A histidine on the target's C-terminal loop stood out at this site, where an aspartate, a tyrosine and an asparagine of the starting binder all converged on it. The target was LptC from Bacteroidota, a periplasmic component of the lipopolysaccharide export machinery, and the binder was a 63-residue miniprotein. Every structure and outcome described here came from computation, and nothing was measured.

Target sequence: MTNVLLYKRLLKAVLLTGCFFVCACENDMHQVEALSKRTTAVEEALNVESYLSQGAVVKAKLIAPLMLRIQSDTPAYEFPKTLHVDFYNDSTQVESQLFARYGRYMQNQNKVLLQDSVIVFNIKGDTLRTNELWWDQNKGNFYTDKPVSIHKGHSDIINAIGMTATQDLEDINLFKIQPSTYLHVADSTLPE

Starting binder: MTDMERVLANAANSNSYIAIKKEKLDDGTMYKVEVEDFDEKIRYTLYFDLDGKLINAKISPID

Co-folded model of the target and the binder:
Amino acid sequence: MTNVLLYKRLLKAVLLTGCFFVCACENDMHQVEALSKRTTAVEEALNVESYLSQGAVVKAKLIAPLMLRIQSDTPAYEFPKTLHVDFYNDSTQVESQLFARYGRYMQNQNKVLLQDSVIVFNIKGDTLRTNELWWDQNKGNFYTDKPVSIHKGHSDIINAIGMTATQDLEDINLFKIQPSTYLHVADSTLPE
Amino acid sequence: MTDMERVLANAANSNSYIAIKKEKLDDGTMYKVEVEDFDEKIRYTLYFDLDGKLINAKISPID
Repeated sequence: MTNVLLYKRLLKAVLLTGCFFVCACENDMHQVEALSKRTTAVEEALNVESYLSQGAVVKAKLIAPLMLRIQSDTPAYEFPKTLHVDFYNDSTQVESQLFARYGRYMQNQNKVLLQDSVIVFNIKGDTLRTNELWWDQNKGNFYTDKPVSIHKGHSDIINAIGMTATQDLEDINLFKIQPSTYLHVADSTLPE
Repeated sequence: MTDMERVLANAANSNSYIAIKKEKLDDGTMYKVEVEDFDEKIRYTLYFDLDGKLINAKISPID
């Protein structure tokens, strides 16, 4: 009986002593937090002309007066002072052009966010106007869930909330059609 | 006239092809109207609600 009681007392003492040694790990967490904060930096480049490629094929040419390179775990490029983009077809010809007042290139996703006074036009003079547009470099398409205005063909003007389109503006899906939309196949402005 | 009626009337008097289908979609049952405009070489795929109001549109080229 006495030996069993002594064993239980020693086991309890070992468990209590072990718990106090765990507190030393908090100092390592503070060092990690400090290192994490020191890894973020921003670099500036002026008068940038960059080519965006996929699989050794040039997909776009980007021109901007200012580029900010954000060095972090998820690196990105920002264009806070306007940008212009030429989009190439498979024959390396410009099929459409874009202007925006702000852009953000997320290189790890091959996506560009475009904001503020976004205008896209193709060689036919079709236009897309919105305040926010995404470009998917892999798919070669544009999309938004925001209000958009499309001028297509000779006379069509379509106002919508939400869109997907090929970057040449030839294939367009428009959602939630809005007032002041004119379609020549209806030969009228569509009512509210 | 409804949006749908305007499209149908115009297509009947133009150089175009039209097809009409009633289709159940996630947002409810709609009329799907395809209009091929041979002069512009554009296909319109128009989705109308059951009241004939235009809800969604697709624009694509005719090959």

That histidine was target H184. Nearby, the binder's first helix lay against target V185, A186 and P191, while its fourth strand paired, backbone to backbone, with the target stretch from I172 to I177. Each round made changes to the template, meaning the best design so far, and was judged against it.

Round 1 made R6L+L54H. Binder R6, in the helix, had rested against target P191, and binder L54, in the loop before the fourth strand, against target I177 and L190. Think of R6L+L54H as a large downgrade to predicted binding. The variant could not be placed reliably on the target. A polar histidine may have suited those two aliphatic partners poorly, though the loss of the arginine could also have been responsible.

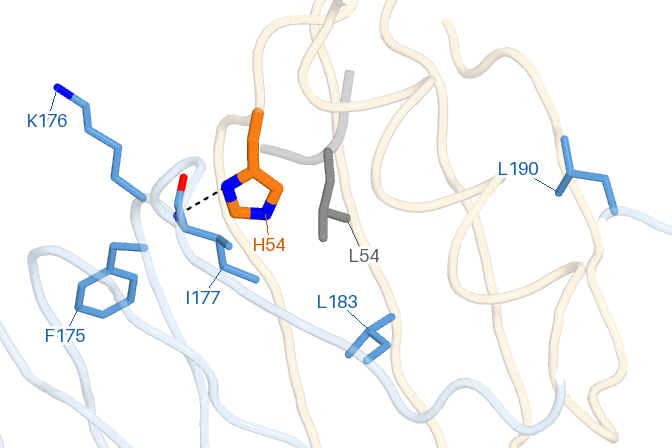
L54H near target I177, L183 and L190, with the old side chain in gray, the new one in orange and target residues in blue. Only one of the repeated predictions is pictured each time, with dashes for its possible hydrogen bonds; the text follows the consensus of the predictions, so the two can differ.

Round 2 tried V35I+I59V. Binder V35, in the second strand, had touched target V185. Binder I59, in the fourth, had leaned on target K152 and I158 and shared a backbone hydrogen bond with I172. As a result of V35I+I59V, much of the predicted affinity was lost, and no dependable complex emerged. Each change amounted to a single carbon, so perhaps one position was crowded or the other left underfilled.

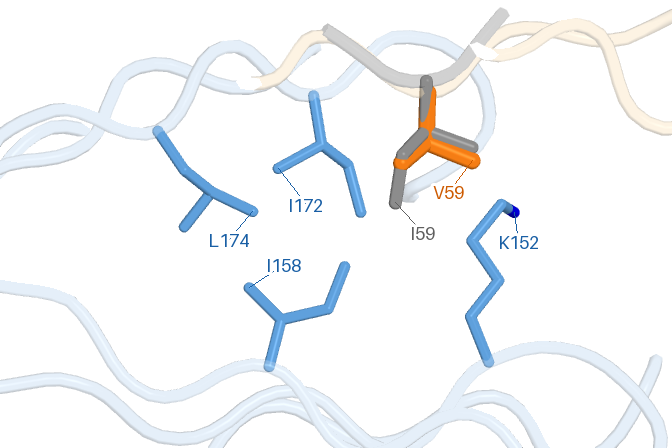
I59V among target K152, I158, I172 and L174.

Round 3 brought E40D+K58R. The binder's loop residue E40 had only grazed target G153, H154 and H184, and its fourth-strand K58 had lain against target N173. From what the model said, E40D+K58R likely enhanced binding. R58 kept the N173 contact and added a salt bridge to target D171, while D40 just brushed H184. Arginine's longer reach and broad charged head offered a plausible explanation, although the two changes were not separated. Both entered the template.

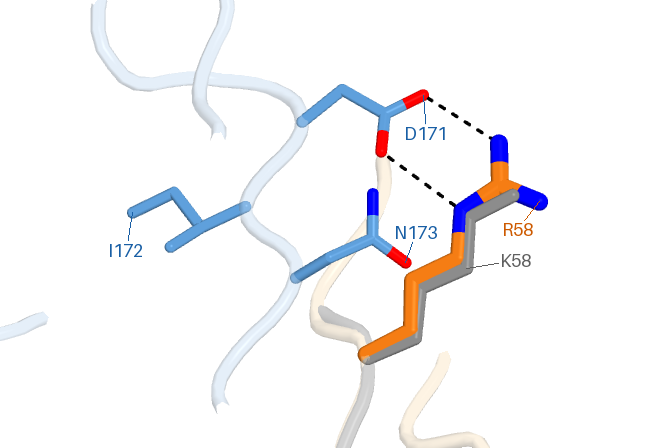
K58R beside target D171, I172 and N173.

Round 4 introduced Y44V+R58E. Binder Y44, in the third strand, had hydrogen-bonded to target D156 and H184 and pressed against both, as well as V185. R58 had held the salt bridge to target D171. The computed effect of Y44V+R58E on binding, judged against the template, was a steep reduction. No trustworthy binding mode was found. Either change could have accounted for this, since valine lacked the tyrosine's ring and hydroxyl, and glutamate set a negative charge beside an aspartate.

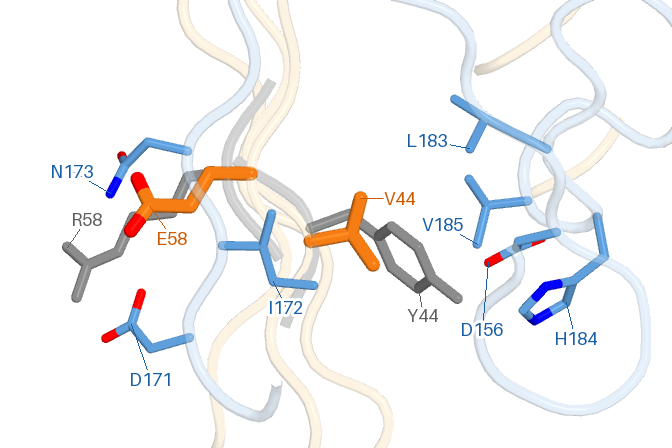
Y44V+R58E laid onto the template's pose, with target D156, D171, H184 and V185.

Round 5 made S14K+I59L. Binder S14, in the loop after the helix, had no lasting contact with the target, while I59 still leaned on target K152 and I158. Introduced into the binder, S14K+I59L gave an improved predicted affinity. K14 formed a hydrogen bond to target H184, and L59 kept K152 and the backbone bond to I172 while trading I158 for D156. Elsewhere, binder V7, I42 and K53 picked up contacts with target V185, K152 and P191, respectively. The lysine's reach, the leucine's shape or both may have seated the binder better. The pair was carried forward.

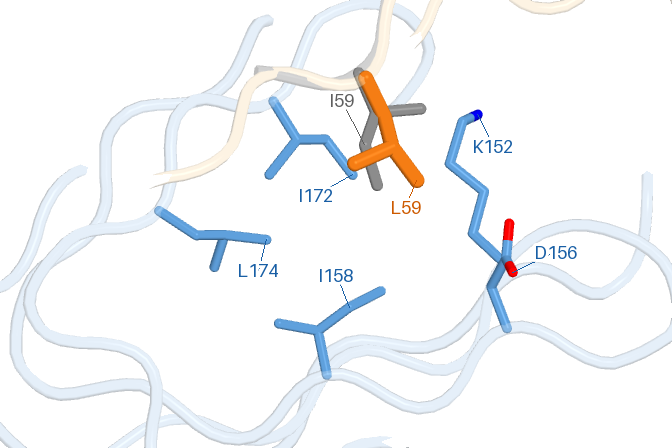
I59L among target K152, D156, I158 and I172.

Round 6 tested N10V+R58T. Binder N10, in the helix, had hydrogen-bonded to the backbone of target H184 and V185 and touched V185 and A186. R58 had engaged target D171 and N173. For the N10V+R58T variant, predicted binding deteriorated sharply, and the binder's position became uncertain. Valine's side chain could not make hydrogen bonds and threonine could not make a salt bridge, so the pair probably weakened two separate anchors.

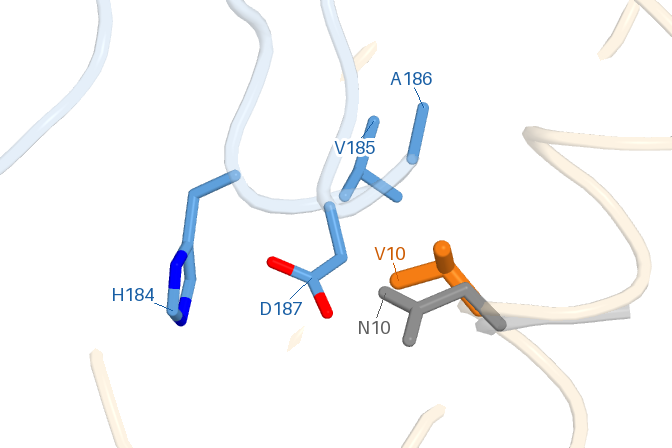
N10V laid onto the template's pose, beside target H184, V185, A186 and D187.

Round 7 paired D40E+L54R. Binder D40 had made only glancing contact with target H154 and H184, whereas L54 had sat against target I177 and L190. Think of D40E+L54R as a major downgrade in the binding prediction. The model found no convincing placement. Because the starting binder had docked with glutamate at position 40, suspicion fell mainly on L54R. As in round 1, a polar side chain had replaced leucine at a hydrophobic patch.

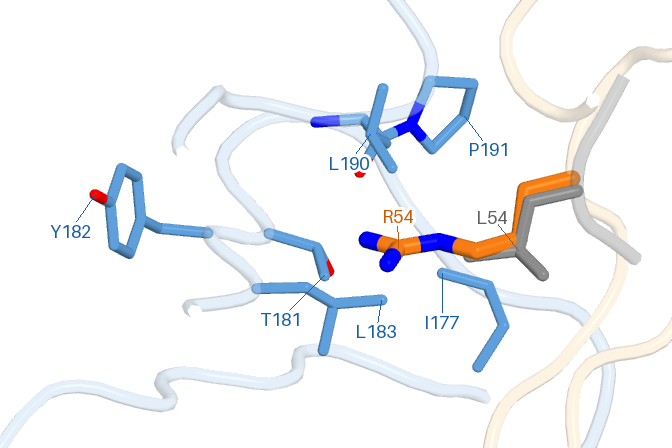
L54R laid onto the template's pose, near target I177, L183 and L190.

Round 8 made A19L+M30Q. Neither binder A19, in the first strand, nor M30, in a loop, had touched the target consistently. As a result of A19L+M30Q, modelled affinity was gained. The new residues also stayed clear of the target, but contacts moved elsewhere. Binder Y17 settled against target H184 and V185, and R6 against A186, while binder D3 left target L190 and P191 and V7 left V185. Any benefit was presumably indirect, perhaps through the binder's own packing, and the contacts did not settle its cause. Both changes joined the template.

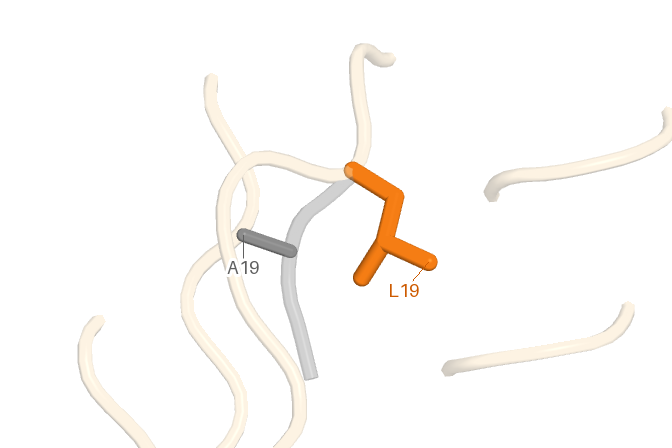
A19L with the old binder laid onto the new pose, and no target residue close enough to draw.

Round 9 tried N10D+D37W. Binder N10 had by then been hydrogen-bonding to the backbone of target V185 and D187, and binder D37, in the second strand, to target H184. From what the model said, N10D+D37W likely diminished binding greatly. The binder shifted, D10 lost steady contact, and W37 lay against target H154. Binder L46 and L54 gained target L183, and L59 gained I158, but R6 and V7 left A186 and Y17 left V185. Aspartate lacks asparagine's hydrogen-bond donor and tryptophan is far bulkier than aspartate, so both changes may have loosened the hold on the target's loop.

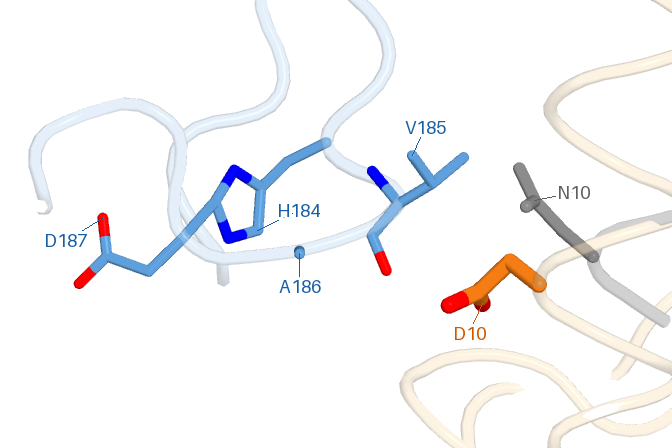
N10D beside target H184, V185, A186 and D187.

Round 10 introduced L46I+P61I. Binder L46, in the third strand, had lightly brushed target L183 and V185, and P61, late in the fourth, had rested on target D171. The effect of L46I+P61I on modelled binding, relative to the template, was a large reduction. I46 grazed only V185, while I61 touched target E170 and made a backbone hydrogen bond to it, which proline's nitrogen could not have donated. Binder V7, V35 and S60 also gained contacts, but the bond from D37 to target H184 disappeared, as did the contacts of R6 with A186 and I42 with K152. Those losses may have outweighed the extra strand pairing.

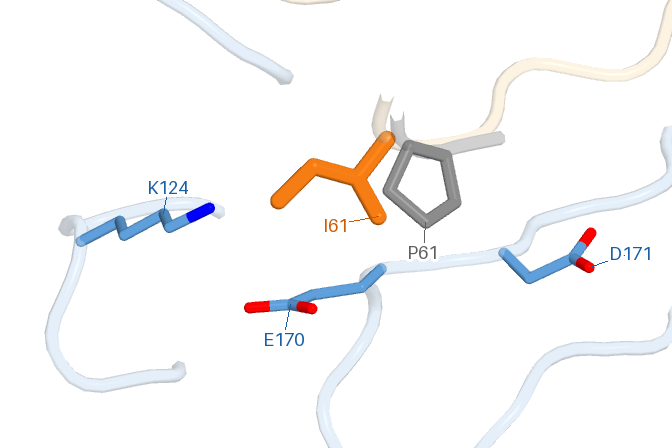
P61I near target K124, E170 and D171.

Round 11 made N15R+D40A, both in binder loops. N15 had no regular partner, and D40 had hydrogen-bonded to target H154 in this template. Introduced into the binder, N15R+D40A left the predicted affinity roughly conserved. Neither new residue engaged the target steadily, which suggested that the bond to H154 was dispensable. The template stayed as it was.

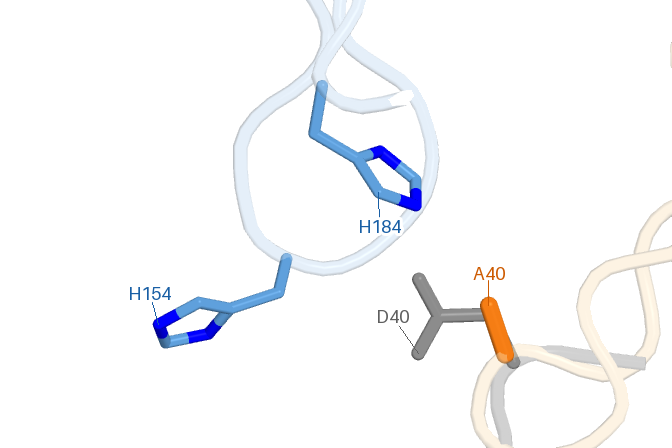
D40A near target H154 and H184.

Round 12 tested D37P+Y44S. Binder D37 had hydrogen-bonded to target H184, while Y44 had bonded to target D156 and nestled against it and L183, H184 and V185. For the D37P+Y44S variant, modelled binding deteriorated severely. No reliable complex was obtained. Serine kept a hydroxyl but was probably too short to stand in for tyrosine, and proline both removed a carboxylate and risked distorting the strand.

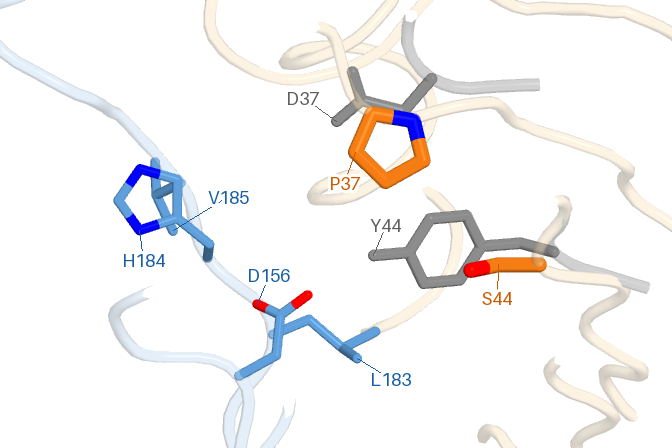
D37P+Y44S laid onto the template's pose, with target D156, L183, H184 and V185.

Round 13 brought N13I+P61L. Binder N13, at the end of the helix, had skimmed target E192, and P61 had rested on target D171. Think of N13I+P61L as about neutral for predicted binding. I13 lay against E192, and L61 made the same contact and backbone bond with target E170 as I61 had. Proline thus seemed replaceable, and the drop in round 10 may have come from L46I or from isoleucine's particular shape at position 61. Neither change was kept.

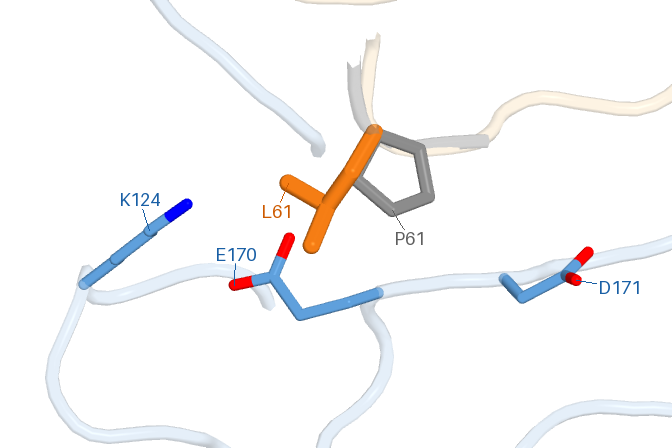
P61L near target K124, E170 and D171.

Round 14 made N10L+R58T. Binder N10 had bonded to the backbone of target V185 and D187, and R58 had paired with target D171 and touched N173. As a result of N10L+R58T, predicted affinity was lost, though less drastically than in round 6. L10 lay against target V185 and S188, and T58 hydrogen-bonded to N173. These contacts apparently did not repay the lost backbone bonds and salt bridge. Leucine suits a helix better than valine, which may have softened the fall, but the two rounds used different templates.

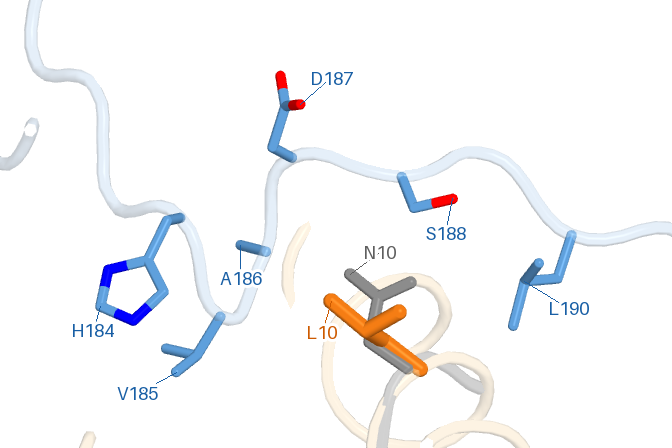
N10L beside target V185, D187 and S188.

Round 15 tried V7A+L59K. Binder V7, in the helix, had touched target A186, and L59 had leaned on target K152 while bonding to the I172 backbone. From what the model said, V7A+L59K likely diminished binding by a wide margin. The binder had no well-defined position. Alanine offered less surface, and lysine probably brought a positive charge close to K152 and to nonpolar I158 and I172.

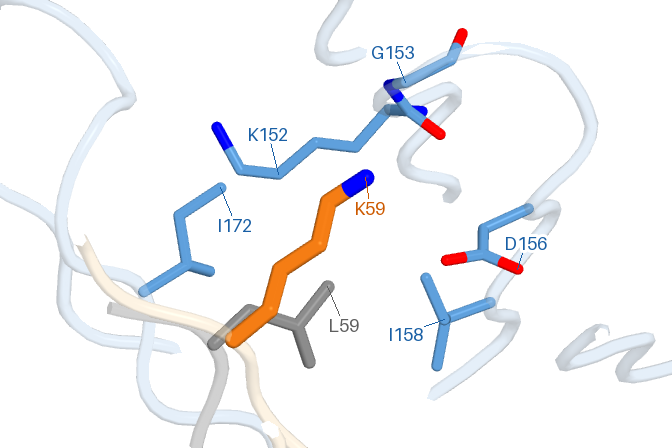
L59K laid onto the template's pose, among target K152, D156, I158 and I172.

Round 16 paired N56W+L59K. Binder N56, in the fourth strand, had lain against target F175 and hydrogen-bonded to the K176 backbone, and L59 had again contacted target K152 and I172. The expected effect of N56W+L59K on binding, compared with the template, was a large reduction. No credible docking resulted. Two such outcomes with different partners cast suspicion on L59K, although a bulky tryptophan could have done harm of its own.

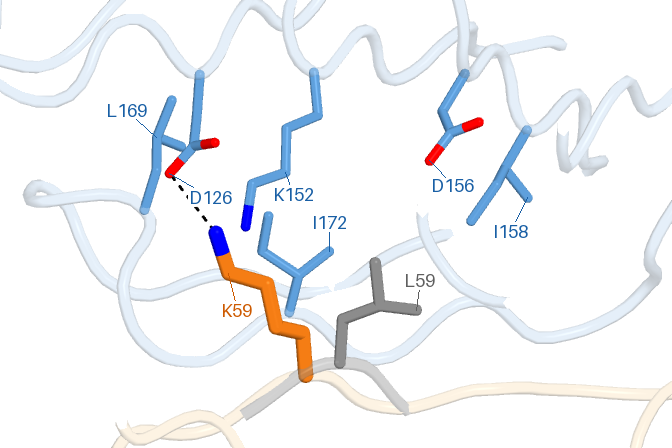
L59K among target K152, D156, I158 and I172.

The best design overall came from round 8 and carried S14K+A19L+M30Q+E40D+K58R+I59L. It had a confidently modelled interface and was predicted to bind far better than the starting binder.

Final binder: MTDMERVLANAANKNSYILIKKEKLDDGTQYKVEVEDFDDKIRYTLYFDLDGKLINARLSPID

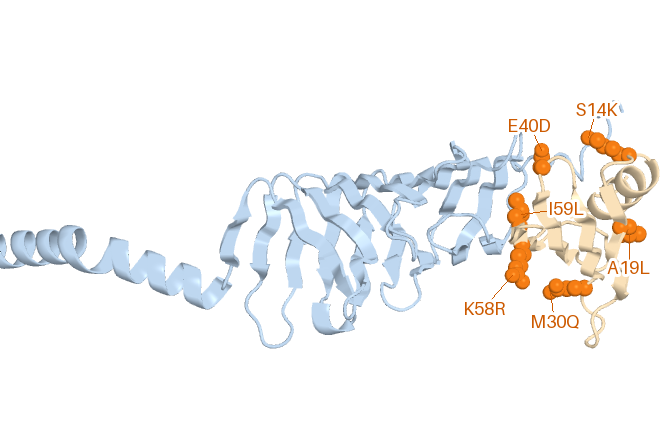
The whole final complex, with the target in pale blue, the binder in pale orange and the side chains that differ from the start as orange spheres.

For this target, the predictions favored a binder that paired a strand with target I172 to I177 while holding the loop around H184. Along that strand, backbone bonds came from binder I55, A57 and L59. The preferred side chains were asparagine at binder position 56 for the target K176 backbone, arginine at 58 for target D171, and leucine at 59 beside target K152. Just before the strand, leucine at 54 covered target I177. Around the loop, the predictions favored binder N10 for the backbone of V185 and D187, D37 and Y17 for H184, and Y44 to span D156 and L183 to V185. Binder positions 13, 15, 40 and 61 appeared to allow some variation, and changes away from the interface could still matter.

Because changes always came in pairs, the warnings were inferences too. The predictions went against designs with polar side chains at binder position 54, lysine at 59, glutamate or threonine at 58, small residues at 44, or replacements for N10 and D37. Even conservative swaps among the aliphatic residues at 35, 46 and 59 called for care.